Target: Nucleotidyltransferase, from the Terrabacteria group (possibly one domain of it): MATKVKEKGRPKTLAEIRRILKAHKAELAAQYGVQRIAVFGSYARGEATPESDLDLLVEFSPSPGLLKFVELERRLSELLGVKVELVTPKAIKPHIGERVLEEIIEV

Starting antibody, heavy then light variable domain, each numbered sequentially from its own first residue: VH: QVQLVQSGAEVKKPGASVKVSCKASGYNINNTMHGWFRQAPGQGLEWIGDILILFNYPNYNEIFKGKATMTADTSTNTAYMELSSLRSEDTAVYYCSRITRGFSSDYWGQGTLVTVSS VL: DIQMTQRPDSLSASVGDRVTMSCKSSQSLLWSKSGKNGLTWYQQKPGQPPKLLIYWADRLQSGVPDRFSGSGSGTDFTFTISSLQPEDIATYYCQNGFTSVSTFGQGTKVEIK

Every structure and every outcome below is a computer model's opinion of the interface; none of it has been measured in a laboratory.

Trial 1: heavy Thr32Phe

Heavy Thr32 sits in the first heavy-chain loop (CDR-H1), where it only grazes the target's Glu102 and Ile104. The first candidate makes one swap, Thr32Phe, trading a small polar side chain for a large aromatic one. Does the extra bulk help beside this acidic stretch of the target?

Prediction: the modelled interface improves, and this candidate becomes the baseline. Phe32 now packs against the target's Glu102 and Glu103, and neighboring heavy Asn31 gains a hydrogen bond to Glu103. A likely reason is size: the larger side chain covers a surface that threonine hardly reaches.

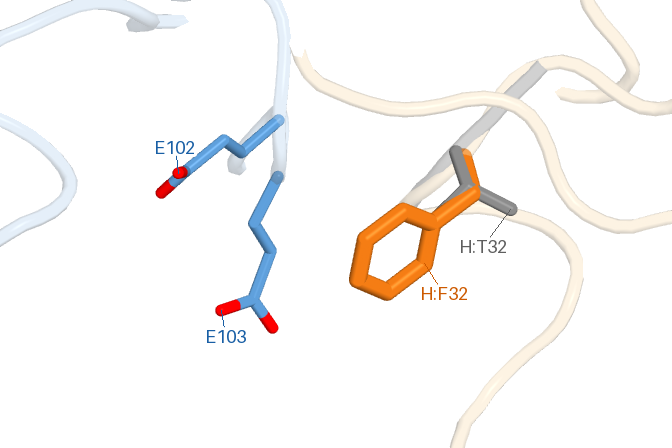
Close-up of heavy Thr32Phe, with the old side chain in gray, the new one in orange and the target's Glu102 and Glu103 in blue. These views use one predicted model apiece and draw its polar contacts as dashes; the text goes by what most predictions agree on, which may be fewer bonds.

Trial 2: heavy Leu54Phe

Heavy Leu54, in CDR-H2, packs against the target's Arg36, Ile104 and Glu106. The swap is Leu54Phe. Another phenylalanine goes into a contact position, but this time it replaces a residue that is already well engaged. Is it a stronger or weaker binder?

Prediction: it is expected to be a much weaker binder, so the baseline stands. Phe54 still reaches Arg36, also through a backbone hydrogen bond, and touches Ala38 and Glu106, but contact with Ile104 is gone. Heavy Phe55 next door no longer packs on Ala38. Perhaps the bulkier ring disturbs a spot that suits leucine, though the contacts alone don't account for so large a drop.

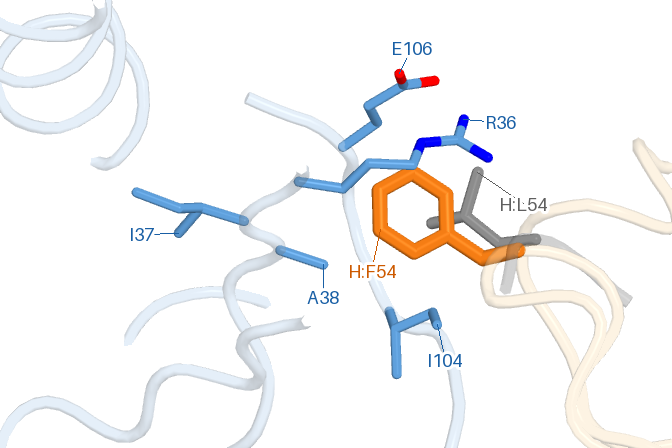
Close-up of heavy Leu54Phe, with the target's Arg36, Ile37, Ala38, Ile104 and Glu106.

Trial 3: light Thr99Asn

Light Thr99 lies in CDR-L3, at the edge of the interface, with only slight contact to the target's Lys93. The swap is Thr99Asn, one polar side chain for another. How much should this matter?

Prediction: the predicted effect is neutral, and the baseline is unchanged. Asn99 makes no lasting contact with the target. Since threonine contributes little there to begin with, there is probably little to lose.

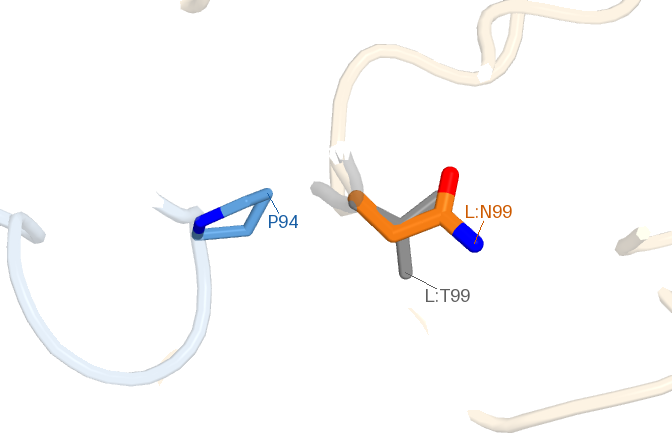
Close-up of light Thr99Asn, with the target's Pro94.

Trial 4: heavy Tyr57His

Heavy Tyr57, in CDR-H2, packs on the target's Pro89 and Lys90. The candidate carries Tyr57His, a smaller ring that is still aromatic. Can histidine do tyrosine's job?

Prediction: predicted affinity stays about level, and the swap is not carried forward. His57 keeps the packing on both Pro89 and Lys90. A plausible reading is that a flat aromatic ring is enough here, and that tyrosine's greater size is not essential.

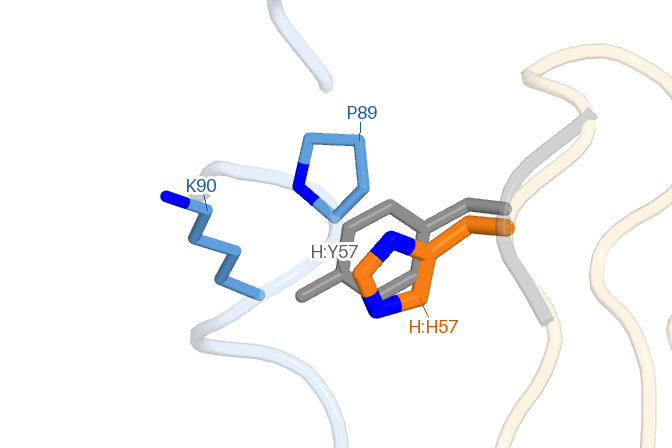
Close-up of heavy Tyr57His, with the target's Pro89 and Lys90.

Trial 5: heavy Phe55Pro

Heavy Phe55 sits at the tip of CDR-H2 and packs against the target's Arg36, Ala38, Leu57, Glu59 and Pro89, a surface built largely from strands. The swap is Phe55Pro. Proline is also nonpolar, but smaller and rigid. Does nonpolar character suffice?

Prediction: the modelled interface deteriorates sharply, and the baseline remains. The model can no longer place Pro55 against the target with any confidence, so there are no new contacts to interpret. The likeliest loss is the broad aromatic side chain, which proline cannot replace.

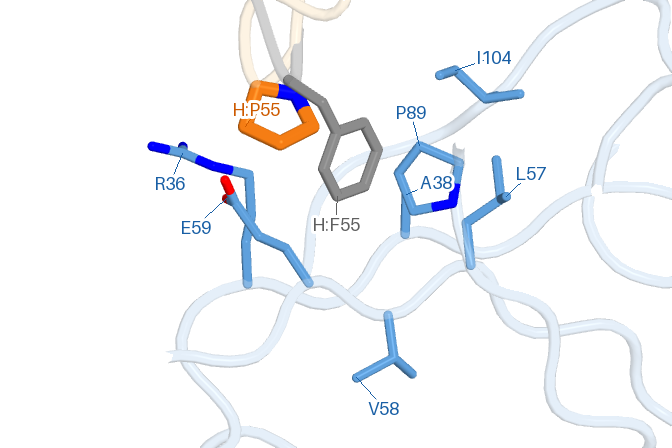
Close-up of heavy Phe55Pro, the candidate laid onto the earlier design's pose, with the target's Arg36, Ala38, Leu57, Val58, Glu59, Pro89 and Ile104.

Trial 6: light Gly97Val and light Ser102Trp

This candidate makes two swaps in CDR-L3 at once: Gly97Val and Ser102Trp. In the baseline, neither light Gly97 nor light Ser102 holds a steady contact with the target. What might two larger, less polar side chains do there?

Prediction: the pair is predicted to be beneficial, and both swaps enter the baseline. Trp102 packs on the target's Lys93, which also gains contact with heavy Asp50 and Asn59. Val97 still touches nothing steadily. Tryptophan's large aromatic surface beside the lysine may help, but because the swaps arrive together, the gain cannot be assigned to either one.

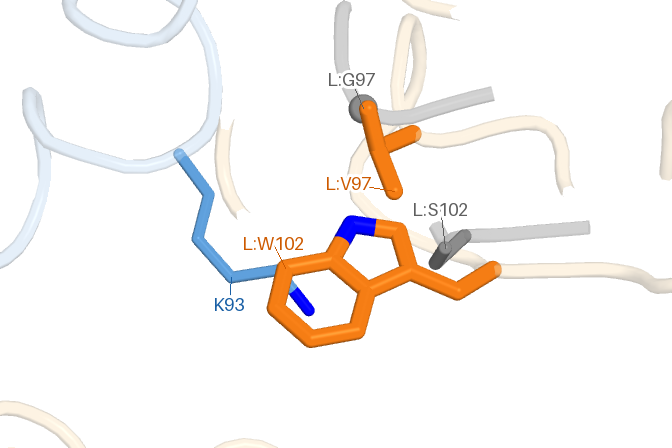
Close-up of light Ser102Trp and light Gly97Val, with the target's Lys93.

Trial 7: heavy Asn31Ser

Heavy Asn31, in CDR-H1, hydrogen-bonds to the target's Glu103 and packs on it, while its backbone pairs with the backbone of Ile104. The swap is Asn31Ser, to a shorter side chain that is still polar. Is the shorter reach a handicap?

Prediction: hardly any change is expected, and the baseline keeps asparagine. Ser31 loses the hydrogen bond to Glu103 but still packs on it. It retains the backbone pairing with Ile104, and its side chain adds a hydrogen bond to that residue's backbone. One polar contact seems to make up for another.

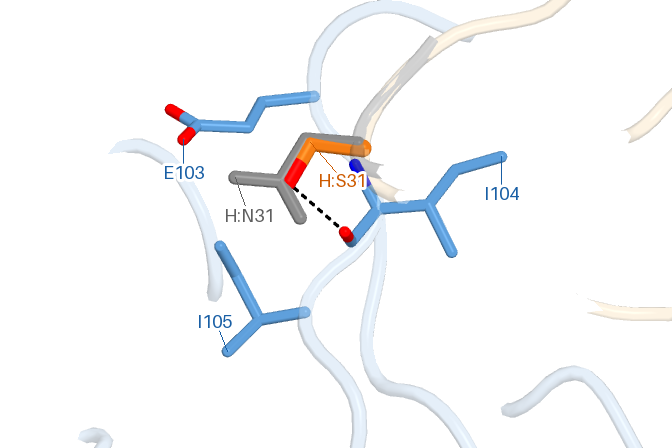
Close-up of heavy Asn31Ser, with the target's Glu103, Ile104 and Ile105.

Trial 8: heavy Gly102Leu

Heavy Gly102, in CDR-H3, comes close to the target's Gly97 without really packing on it. The swap, Gly102Leu, adds a sizeable nonpolar side chain. Does it fill a gap or cause crowding?

Prediction: predicted affinity falls, and the baseline stays put. Leu102 does pack on Gly97, yet contacts disappear elsewhere: heavy Asp50 and Asn59 no longer pack on Lys93, nor heavy Arg101 on Val100. The added bulk may push its surroundings out of place, costing more than the new contact returns.

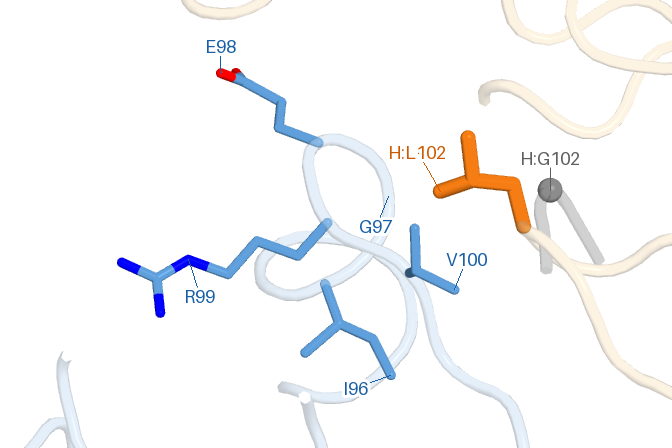
Close-up of heavy Gly102Leu, with the target's Ile96, Gly97, Glu98, Arg99 and Val100.

Trial 9: light Ser100Ala

Light Ser100, in CDR-L3, packs on the target's Lys93 and hydrogen-bonds to it through its backbone. The swap is Ser100Ala, which removes the side chain's hydroxyl. Is that hydroxyl needed?

Prediction: the swap looks neutral, and serine remains in the baseline. Ala100 shows the same packing and the same backbone hydrogen bond to Lys93. That fits a role played by the backbone, which the swap leaves in place, rather than by the hydroxyl.

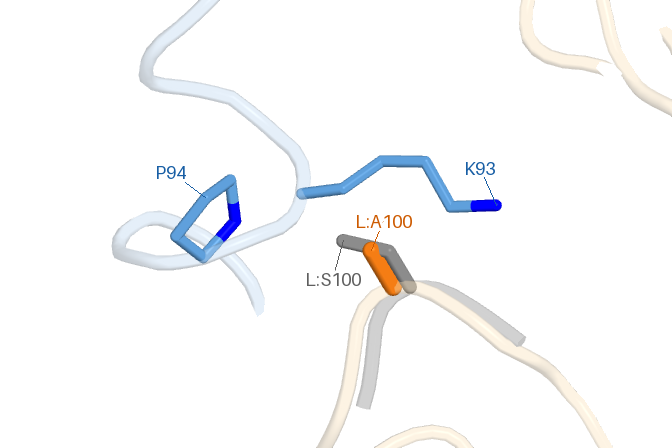
Close-up of light Ser100Ala, with the target's Lys93 and Pro94.

Trial 10: heavy Phe55Leu and heavy Tyr57Val

Two CDR-H2 swaps come together here: Phe55Leu and Tyr57Val. Phe55 packs on the target's Arg36, Ala38, Leu57, Glu59 and Pro89; Tyr57 packs on Pro89 and Lys90. Both rings give way to smaller aliphatic side chains. Can greasy but non-aromatic residues hold this surface?

Prediction: the candidate is predicted to be strongly deleterious, and the baseline is kept. Neither Leu55 nor Val57 gets a confident placement against the target. Losing both aromatic rings is the probable cause, but the pair does not show how much each swap costs.

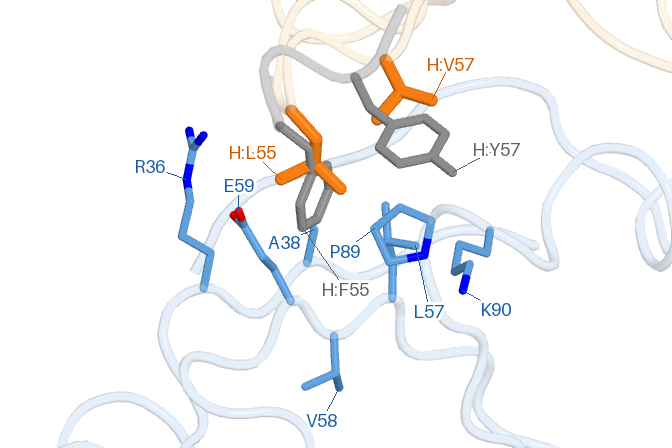
Close-up of heavy Phe55Leu and heavy Tyr57Val, with the target's Arg36, Ala38, Leu57, Val58, Glu59, Pro89 and Lys90.

Trial 11: heavy Phe103Gly

Heavy Phe103, in CDR-H3, packs on the target's helical residues Ile92, Lys93, Ile96 and Gly97. The swap is Phe103Gly, which strips the side chain away entirely. What becomes of the interface without that ring?

Prediction: this is expected to be a stronger binder, and it becomes the baseline. Gly103 only skims Ile96 and Gly97, but other residues move in: heavy Met33 packs on Ile96, light Trp56 on Val100 and light Val97 on Gly97. Some contacts are lost too, including a backbone hydrogen bond between heavy Arg101 and Leu101. Removing the bulk may make room for a closer overall fit.

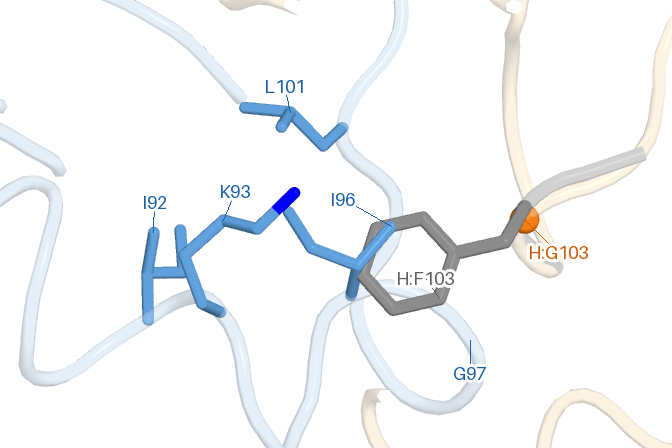
Close-up of heavy Phe103Gly, with the target's Ile92, Lys93, Ile96, Gly97 and Leu101.

Trial 12: heavy Gly103Ser

The same position is tested again. Heavy Gly103 now only brushes the target's Ile96 and Gly97, and the swap is Gly103Ser, a small polar addition. Is there space for it?

Prediction: the predicted effect is negative, and glycine stays in the baseline. Ser103 makes only slight contact with Gly97. Light Val97 stops packing on Gly97 and heavy Asn59 on Lys93, although two backbone hydrogen bonds appear elsewhere. Even a small side chain may be unwelcome here, but these mixed contacts don't settle the matter.

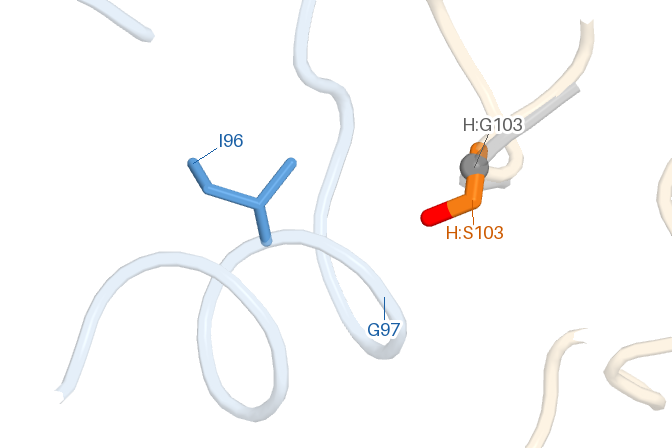
Close-up of heavy Gly103Ser, with the target's Ile96 and Gly97.

Trial 13: heavy Gly102Ala

Heavy Gly102 lies lightly against the target's Ile96, Gly97 and Arg99. The swap is Gly102Ala, a single methyl group and far less bulk than the leucine tried earlier. Does so little matter?

Prediction: the model sees no real difference, and the baseline is unaltered. Ala102 forms a backbone-to-backbone hydrogen bond with Arg99. Alanine is probably small enough to be tolerated where leucine is not, though leucine was judged while Phe103 was still present.

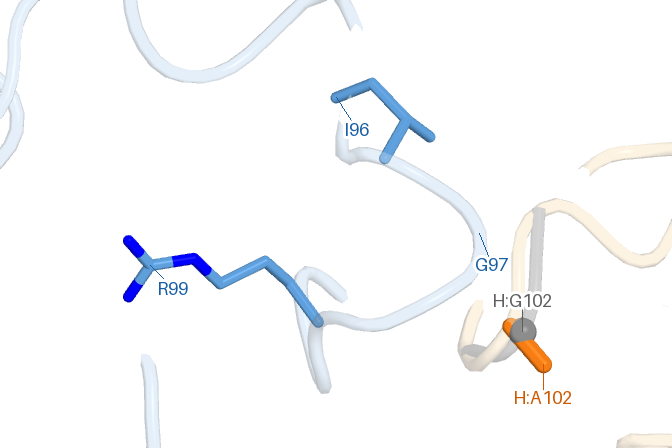
Close-up of heavy Gly102Ala, with the target's Ile96, Gly97 and Arg99.

Trial 14: light Lys36Gln

Light Lys36, in CDR-L1, lies near the target's Glu98 and Val100 with only light contact. The swap is Lys36Gln, which keeps a polar side chain but removes the positive charge. Does charge count at this distance?

Prediction: the candidate is expected to be a weaker binder, so lysine remains in the baseline. Gln36 has no steady contact with the target, and heavy Asn31 loses its contacts with Glu103. A positive charge near the acidic Glu98 is probably favorable, and glutamine cannot supply it.

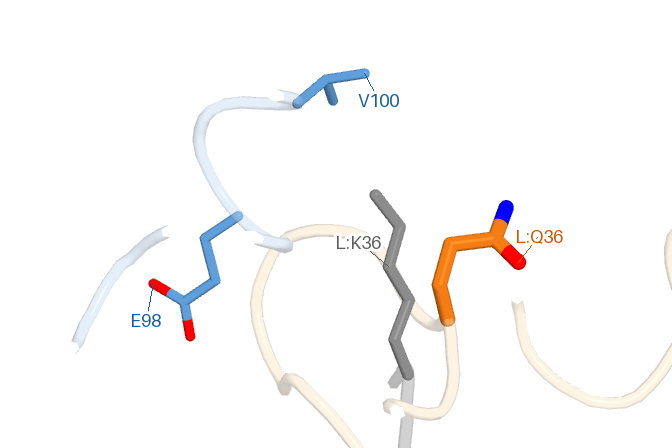
Close-up of light Lys36Gln, with the target's Glu98 and Val100.

Trial 15: heavy Asn31Val

Heavy Asn31 again hydrogen-bonds to the target's Glu103, packs on it and pairs through its backbone with Ile104. This time the swap is Asn31Val, to a nonpolar side chain. Is the backbone pairing enough by itself?

Prediction: predicted affinity drops steeply, and the baseline keeps asparagine. Val31 retains the backbone pairing with Ile104 but loses both contacts with Glu103, and heavy Leu54 no longer packs on Arg36 or Ile104. Serine was tolerated here, so the likely need is a side chain that can hydrogen-bond, which valine lacks.

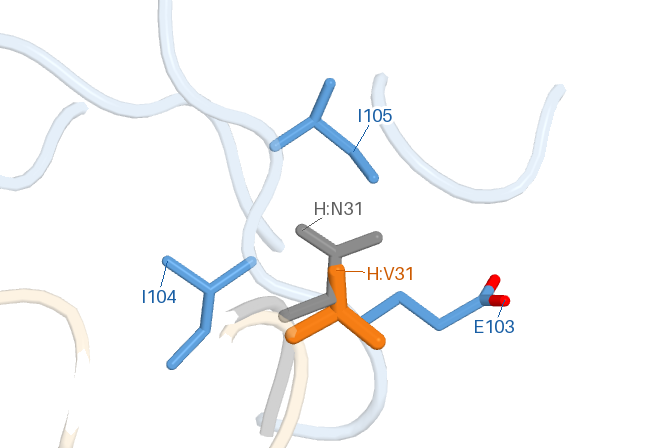
Close-up of heavy Asn31Val, with the target's Glu103, Ile104 and Ile105.

The resulting design

The best candidate overall is the baseline left standing after Trial 15. It carries heavy Thr32Phe, heavy Phe103Gly, light Gly97Val and light Ser102Trp, and is predicted to be a far stronger binder than the starting antibody.

Best design, heavy then light: VH: QVQLVQSGAEVKKPGASVKVSCKASGYNINNFMHGWFRQAPGQGLEWIGDILILFNYPNYNEIFKGKATMTADTSTNTAYMELSSLRSEDTAVYYCSRITRGGSSDYWGQGTLVTVSS VL: DIQMTQRPDSLSASVGDRVTMSCKSSQSLLWSKSGKNGLTWYQQKPGQPPKLLIYWADRLQSGVPDRFSGSGSGTDFTFTISSLQPEDIATYYCQNVFTSVWTFGQGTKVEIK

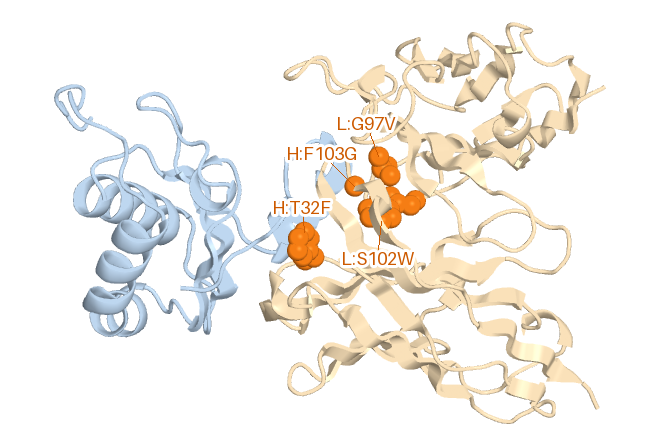
The whole final complex, with the target in pale blue, the binder in pale orange and the side chains that differ from the start as orange spheres.

What this target wants from a binder

The predictions favor a heavy-chain CDR-H2 that lays nonpolar and aromatic side chains over the target's strands and Pro89. Heavy position 55 appears to need phenylalanine: proline fails badly, and so does leucine, though only alongside a second swap. Position 57 suits an aromatic ring, tyrosine or histidine; valine is untested alone. Position 54 favors leucine over phenylalanine.

Against the acidic tail, around Glu102 and Glu103, the predictions favor phenylalanine at heavy 32 and a small polar side chain at heavy 31, where valine is costly. Heavy Arg101 and Asp50 form modelled salt bridges with Glu102 and Lys93; both look sensible by charge, but neither is tested by a swap.

Near the helix, heavy 102 and 103 are best kept small. Glycine is preferred at 103 over both phenylalanine and serine, while 102 accepts alanine but not leucine. On the light chain, lysine at 36 is favored near Glu98, and valine at 97 with tryptophan at 102 helps as a pair. Light 99 and 100 tolerate the modest swaps tried, so they offer little leverage.

What to avoid, on these predictions, is bulk in the tight part of CDR-H3, loss of the aromatic ring at heavy 55, and a nonpolar side chain at heavy 31.